# A helical minibinder against a Nocardioides DUF5130 protein

The binder covers a patch on the DUF5130 domain-containing protein from Nocardioides that consists of one face of a helix and the loops at either end. Methionine, leucine and alanine give the patch a nonpolar middle, with arginines and a glutamine along its edges. All structures and outcomes described here come from computation, and none has been measured in the laboratory.

Target sequence: MPSGELTPRQRAEIDKAIRFAEQVSRFEFSVFRGIAQGDPARYARMLHAALVAPARSVLILVDPTVRALEVVTGAEVRRHLPDRQVELAVLAMQTLFSEGDEVGGLVRGIAMLAEHATPQNTLHAGP

Starting binder sequence: MTIEELKEEIKELRKELAELIKEKVKLMKNGDNDGEEERIFKKMNKVMDEIEELEEEVREKEE

A model of the two together, with the target as the first chain:
């Protein structure tokens, strides 16, 4: 997947999804889009570990240069968000990425993760 | 070490990792002398190994 920088509109759409997810779930969401150093899964764990509040944080790493997508959840997040639900969100994002819709994939993935981590069953964000 | 002492050390290591990541990103933007960038990445890995080892100790003590 060729990648350029996200446009301001694309970044705003992702930021809106993040803000909504944080409001409904009470967890923090971060998206890193860039070049992973070394193994992407391990690099994502490093980035997550360096967050202000890792236990309450979800980090999504996208490296378009090697087509990597990683999701890391803190211990508090995992009490509400089972691994199976994370795997489903990853699959949804991968599917939309393969169709060329990176922003839609991220928005949908963030919404799916927040939905399971909240008492609310309905998400407002869509592709 | 007690669980509280382990958690405090993990917190300090995470701060160190955050600073190393900031430095690595700055060097990547400047782009020219890969030796320093590689040194910092090796230190990031060492710090992360320490974090993971301490996190395992906390998990074992909490069980």
């Amino acid at each position: 997947m060729p990648s350029g920088e996200l446009t301001p509109r694309q970044r705003a759409e992702i930021d809106k999804a993040i803000r909504f997810a944080e409001q409904v779930s009470r967890f923090e969401f971060s998206v890193f889009r860039g070049i992973a150093q070394g193994d992407p899964a391990r690099y994502a764990r490093m980035l997550h570990a360096a967050l202000v509040a890792p236990a309450r944080s979800v980090l999504i790493l996208v490296d378009p240069t090697v087509r990597a997508l990683e999701v890391v959840t803190g211990a508090e997040v995992r009490r509400h968000l089972p691994d199976r639900q994370v795997e489903l969100a990853v699959l949804a994002m991968q599917t939309l990425f393969s169709e060329g819709d990176e922003v839609g994939g991220l928005v949908r993935g963030i919404a799916m993760l927040a939905e399971h981590a909240t008492p609310q069953n309905t998400l407002h964000a869509g592709p | 070490m007690t669980i509280e002492e382990l958690k405090e050390e993990i917190k300090e290591l995470r701060k160190e990792l955050a600073e190393l990541i900031k430095e690595k990103v700055k060097l990547m933007k400047n782009g020219d002398n890969d030796g320093e960038e590689e040194r910092i990445f090796k230190k990031m890995n060492k710090v992360m190994d320490e974090i993971e080892e301490l996190e395992e100790e906390v998990r074992e003590k909490e069980e």

The 63-residue binder meets the target with two helices. The first lies along target Met46, Leu47, Ala49 and Ala50, and the second faces target Arg42, Arg45 and Met46. Both reach the loop at target Gln37. Each variant is made from, and compared with, the best design so far, called the template.

## 1. Leu17Tyr

Leu17, on the binder's first helix, packs against target Met46 and Ala50. With tyrosine here, computed binding goes down sharply. The variant has no reliable placement on the target, so its contacts are unknown. A rigid ring with a hydroxyl probably fits poorly where a compact nonpolar side chain meets the target helix.

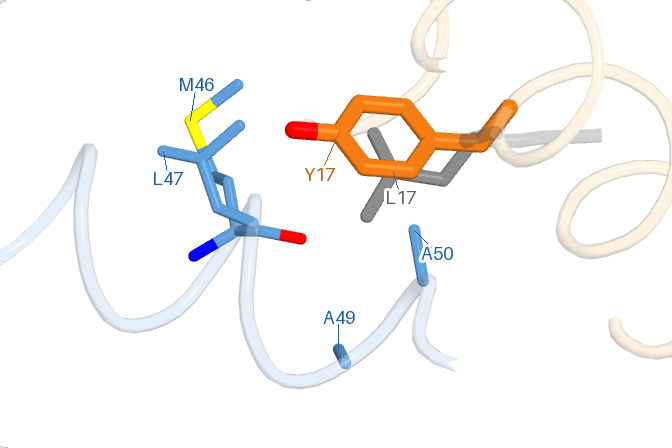
Leu17Tyr near target Met46, Leu47, Ala49 and Ala50, with the old side chain gray, the new one orange and target residues blue. Throughout, dashed lines are the polar contacts of just the one model drawn; the text goes by what most predictions agree on, which may be fewer bonds.

## 2. Arg14Gln

Binder Arg14, a turn earlier on the same helix, rests against target Ala49 and Pro54. Glutamine is predicted to boost binding greatly, and this variant becomes the template. Gln14 keeps the contact with Ala49 but leaves Pro54, so added contacts do not explain the gain. A shorter, neutral side chain that is still polar and flexible may suit this edge, where arginine has no acidic partner.

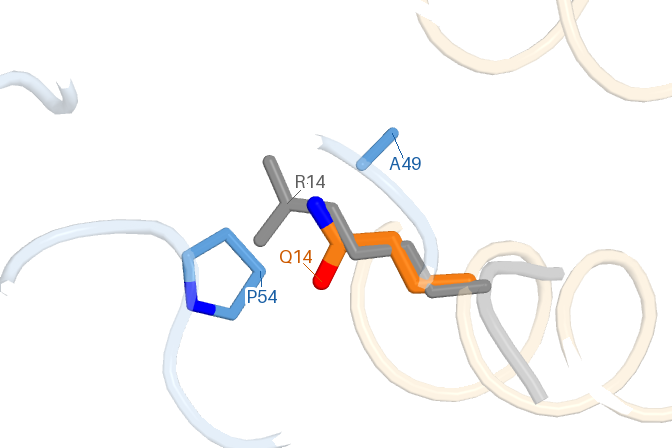
Arg14Gln beside target Ala49 and Pro54.

## 3. Gln14His

The template's Gln14 touches target Ala49. Histidine in its place ranks far worse. His14 still packs against Ala49 and even adds a hydrogen bond to its backbone, so the contacts do not account for the loss. The ring may be less adaptable than glutamine, and an extra hydrogen bond is no guarantee of a better prediction.

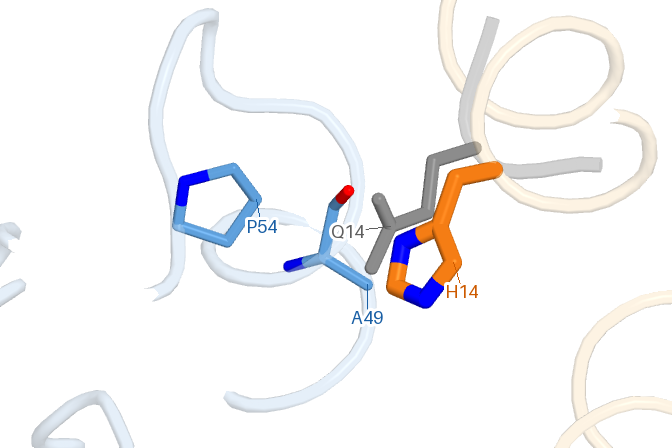
Gln14His with target Ala49 and Pro54.

## 4. Met48Leu

Met48, on the binder's second helix, spreads across target Arg42, Arg45, Met46 and Ala49. The leucine variant comes out ahead in the prediction and becomes the template, carrying Gln14 forward with it.

Leu48 touches only Arg45 and Met46, and the surrounding interface shifts. Binder Met28 now reaches target Gln37, while binder Leu17 leaves Ala50 and Phe41 leaves Tyr43. Binder Glu52 gives up its salt bridge to target Arg42 and gains packing against Arg45. Leucine is nonpolar like methionine but less flexible, and it may settle more neatly against Met46 and the aliphatic part of Arg45.

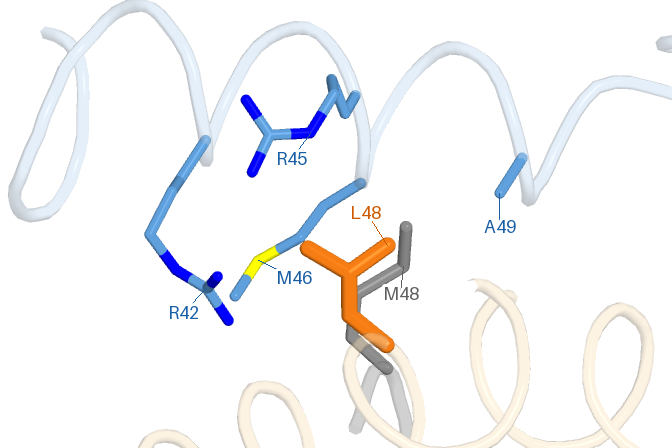
Met48Leu among target Arg42, Arg45, Met46 and Ala49.

## 5. Phe41Ala

Phe41, also on the binder's second helix, lies against target Gln37, Gly38 and Met46. Alanine is predicted to diminish binding greatly. Ala41 makes no lasting contact with the target, probably because a methyl group cannot span the space that the ring fills between loop and helix.

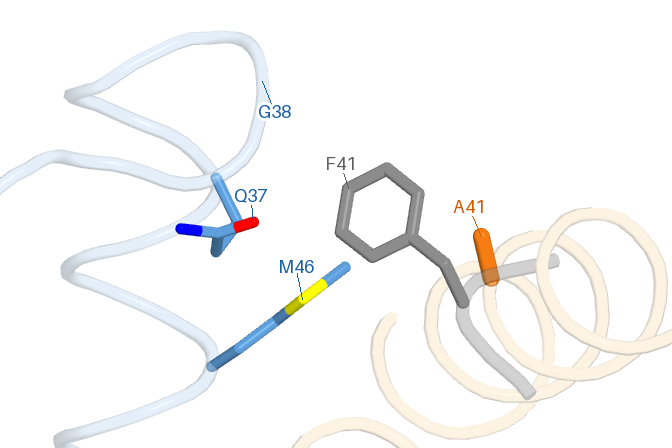
Phe41Ala near target Gln37, Gly38 and Met46.

## 6. Asn30Glu

Asn30, at the end of the binder's first helix, has no steady contact with the target. Computed binding is essentially unchanged with glutamate, and the edit is not kept. Glu30 also stays clear of the target, so its charge is probably too distant to matter.

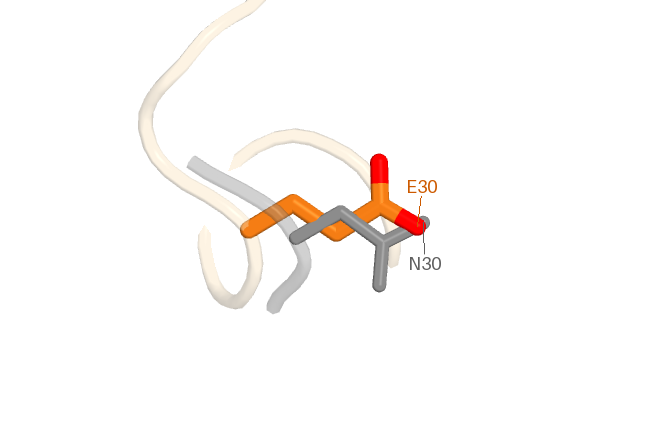
Asn30Glu, with no target residue close enough to be drawn.

## 7. Asn45Trp

Asn45, on the binder's second helix, hydrogen-bonds to target Arg42 and packs against Met46. The tryptophan variant is predicted to bind much more weakly.

Trp45 packs against Arg42, Tyr43 and Met46, but the hydrogen bond is gone. Binder Leu17 gains target Ala49 and Ala50, while binder Ile21 loses Leu47, and both Lys24 and Met28 lose their packing on Gln37. The likely costs are the missing polar partner for Arg42 and a shift in how the first helix sits.

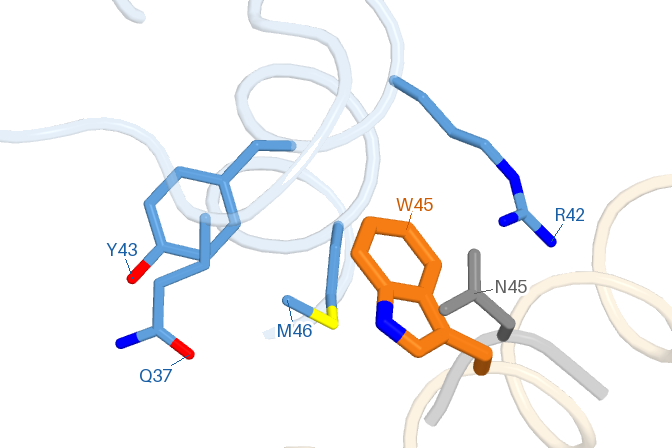
Asn45Trp with target Gln37, Arg42, Tyr43 and Met46.

## 8. Val25Met

Val25, on the binder's first helix, makes no persistent contact with the target. Methionine here ranks about level with the template, which is retained. Met25 only grazes target Tyr43, apparently too lightly to help.

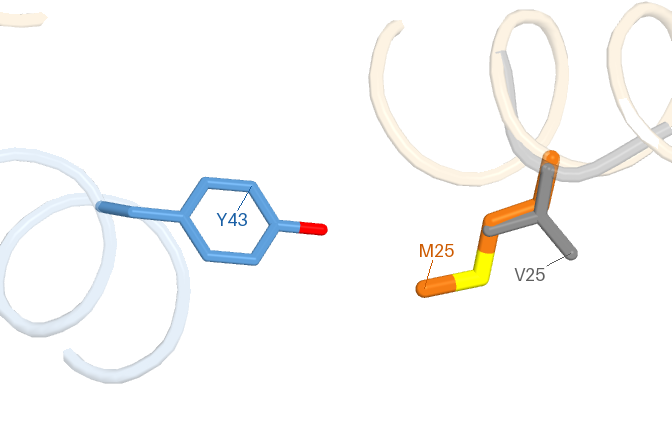
Val25Met beside target Tyr43.

## 9. Leu48Glu

Binder Leu48 sits against target Arg45 and Met46. With glutamate, the design comes out far behind in the prediction, and no dependable bound arrangement emerges. The nearby arginines could in principle pair with an acid, but this position also covers Met46. Putting a charge against that nonpolar surface probably costs more than it returns.

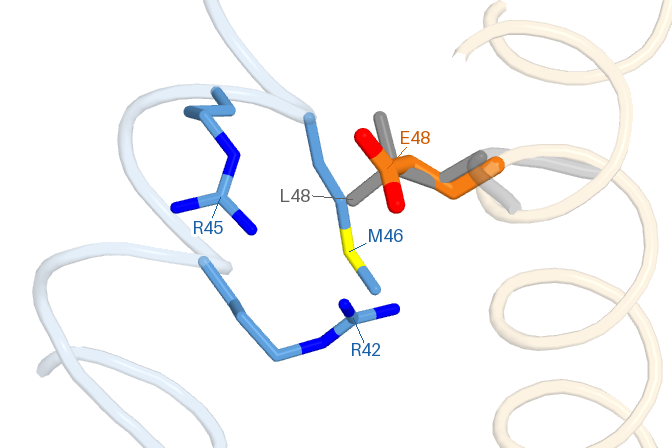
Leu48Glu laid onto the earlier design's pose, with target Arg42, Arg45 and Met46.

## 10. Glu52Trp

Glu52, a turn further along the binder's second helix, packs against target Arg45 and forms a salt bridge with it. Computed binding goes down steeply with tryptophan. The variant's position on the target is uncertain. Tryptophan can stack on arginine, but here it probably cannot make up for the lost charge pairing, and its bulk may add to the problem.

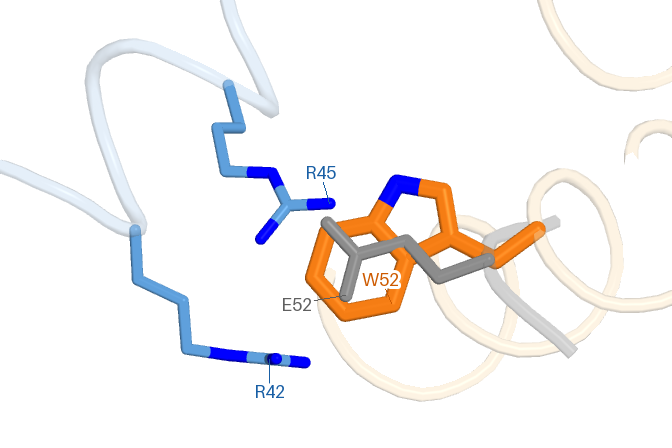
Glu52Trp near target Arg42 and Arg45.

## 11. Phe41Ile

Binder Phe41 bridges target Gln37 and Gly38 in the loop and Met46 in the helix. Isoleucine ranks worse, though by less than alanine.

Ile41 only brushes Gln37. Binder Gln14 gains target Pro54, and Leu17 gains Ala49 and Ala50. Meanwhile binder Ile21 leaves Leu47, Met28 leaves Gln37, and Lys24 loses its hydrogen bond to Gln37. The order of phenylalanine, isoleucine and alanine suggests that this position needs reach as well as nonpolar character.

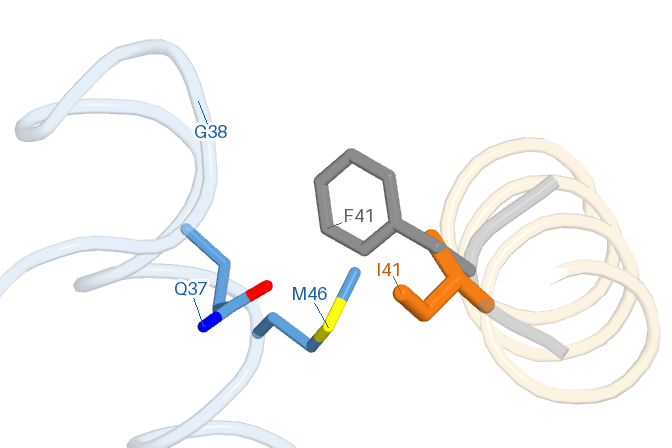
Phe41Ile with target Gln37, Gly38 and Met46.

## 12. Leu17Arg

In the template, binder Leu17 contacts target Met46. Arginine is predicted to diminish binding severely, and the model cannot place the variant with confidence. Like tyrosine, arginine is larger and more polar than leucine, which suggests that this spot has little tolerance for added bulk or polarity.

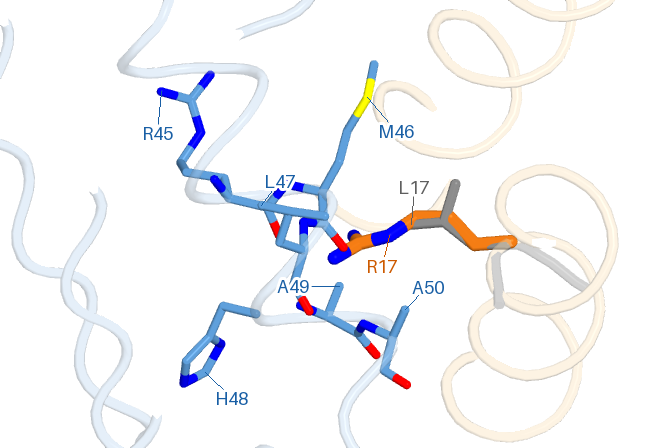
Leu17Arg laid onto the earlier design's pose, with target Arg45, Met46, Leu47, His48, Ala49 and Ala50.

## 13. Lys24Leu

Lys24, on the binder's first helix, packs against target Gln37 and hydrogen-bonds to it. The leucine variant is predicted to bind far more weakly. It has no well-defined binding mode. Leucine is shorter and cannot donate a side-chain hydrogen bond, so the edit probably removes an anchor to the loop.

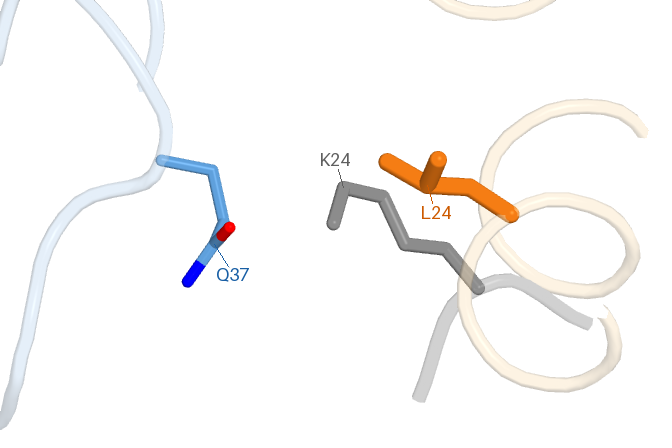
Lys24Leu beside target Gln37.

## 14. Asn45Ile

Binder Asn45 provides a hydrogen bond to target Arg42 and packing against Met46. Isoleucine comes out far behind in the prediction.

Ile45 only packs against Arg42. As with tryptophan, binder Leu17 gains target Ala49 and Ala50, while Ile21 loses Leu47, and Lys24 and Met28 lose their packing on Gln37. Binder Gln14 also reaches Pro54. Since nonpolar side chains of very different sizes behave alike, the lost hydrogen bond is a likelier cause than bulk alone.

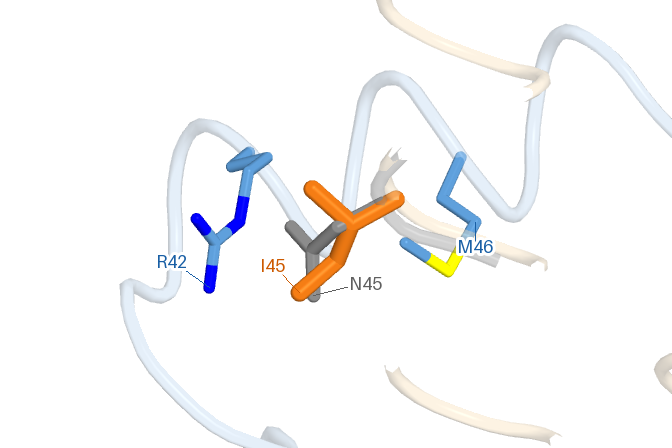
Asn45Ile with target Arg42 and Met46.

## 15. Gln14Tyr

Binder Gln14 lies at the edge of the interface, against target Ala49. Tyrosine there ranks much worse, and the prediction offers no trustworthy complex to inspect. Together with the histidine result, this suggests that rigid rings are hard to accommodate here.

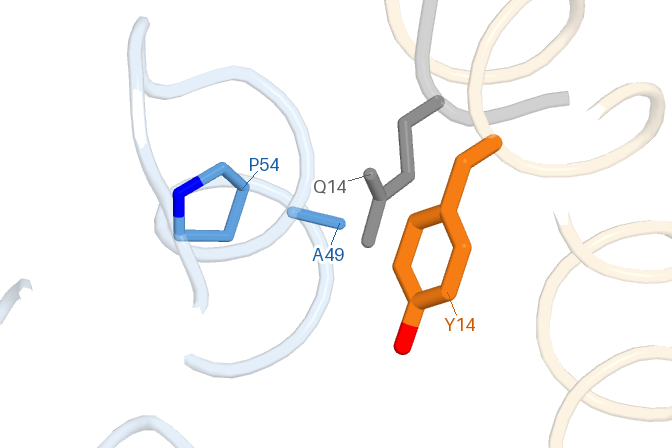
Gln14Tyr near target Ala49 and Pro54.

## 16. Gln14Leu

This edit replaces binder Gln14, which rests on target Ala49, with a nonpolar side chain of similar size. Computed binding goes down heavily, again without a reliable placement. Size alone therefore seems not to explain the preference for glutamine. Its unbranched stem and neutral amide may both matter, although the contacts do not show how.

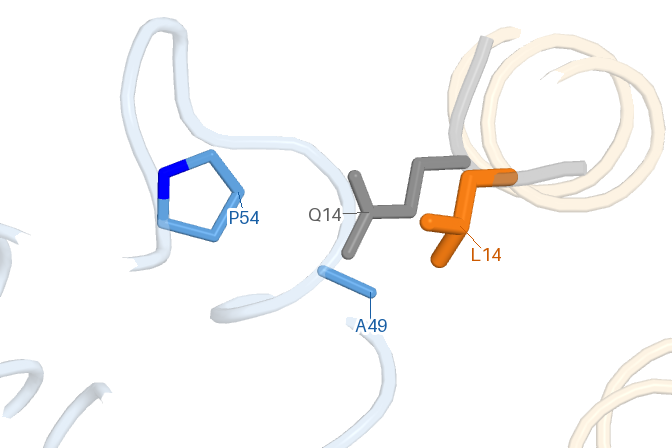
Gln14Leu beside target Ala49 and Pro54.

## The resulting design and what the target favors

The best design overall is Arg14Gln/Met48Leu. It is predicted to bind far more tightly than the starting design, and its interface is modelled with confidence.

Final binder sequence: MTIEELKEEIKELQKELAELIKEKVKLMKNGDNDGEEERIFKKMNKVLDEIEELEEEVREKEE

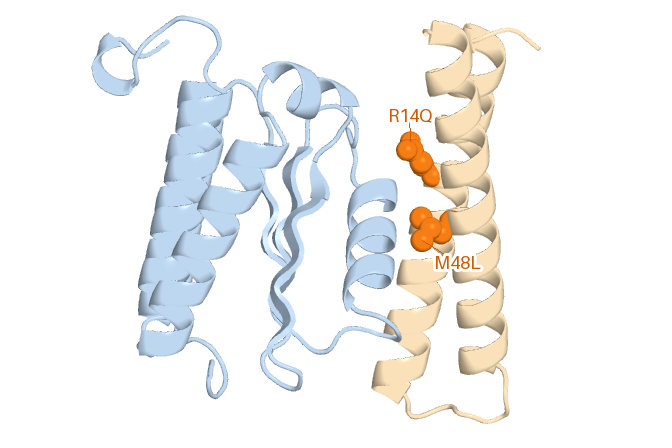
The whole final complex, with the target pale blue, the binder pale orange and the side chains that differ from the start as orange spheres.

The predictions favor nonpolar cover for target Met46, with leucine at binder positions 17 and 48 and the large ring of Phe41 reaching across to the Gln37 loop. Binder Ala18, Ile21, Met28 and Met44 add packing, but these positions are untested.

Around that core, the predictions favor matched polar partners: binder Lys24 for target Gln37, Asn45 for Arg42 and Glu52 for Arg45. Binder Asp49, also untested, forms a salt bridge with Arg42. At position 14, neutral and flexible glutamine ranks above arginine, histidine, tyrosine and leucine. The edits tried at positions 25 and 30 make little difference.

The changes to avoid, according to the predictions, are a charge at 17 or 48, a ring at 14 or 17, a smaller side chain at 41, and nonpolar replacements for the polar contacts at 24, 45 and 52.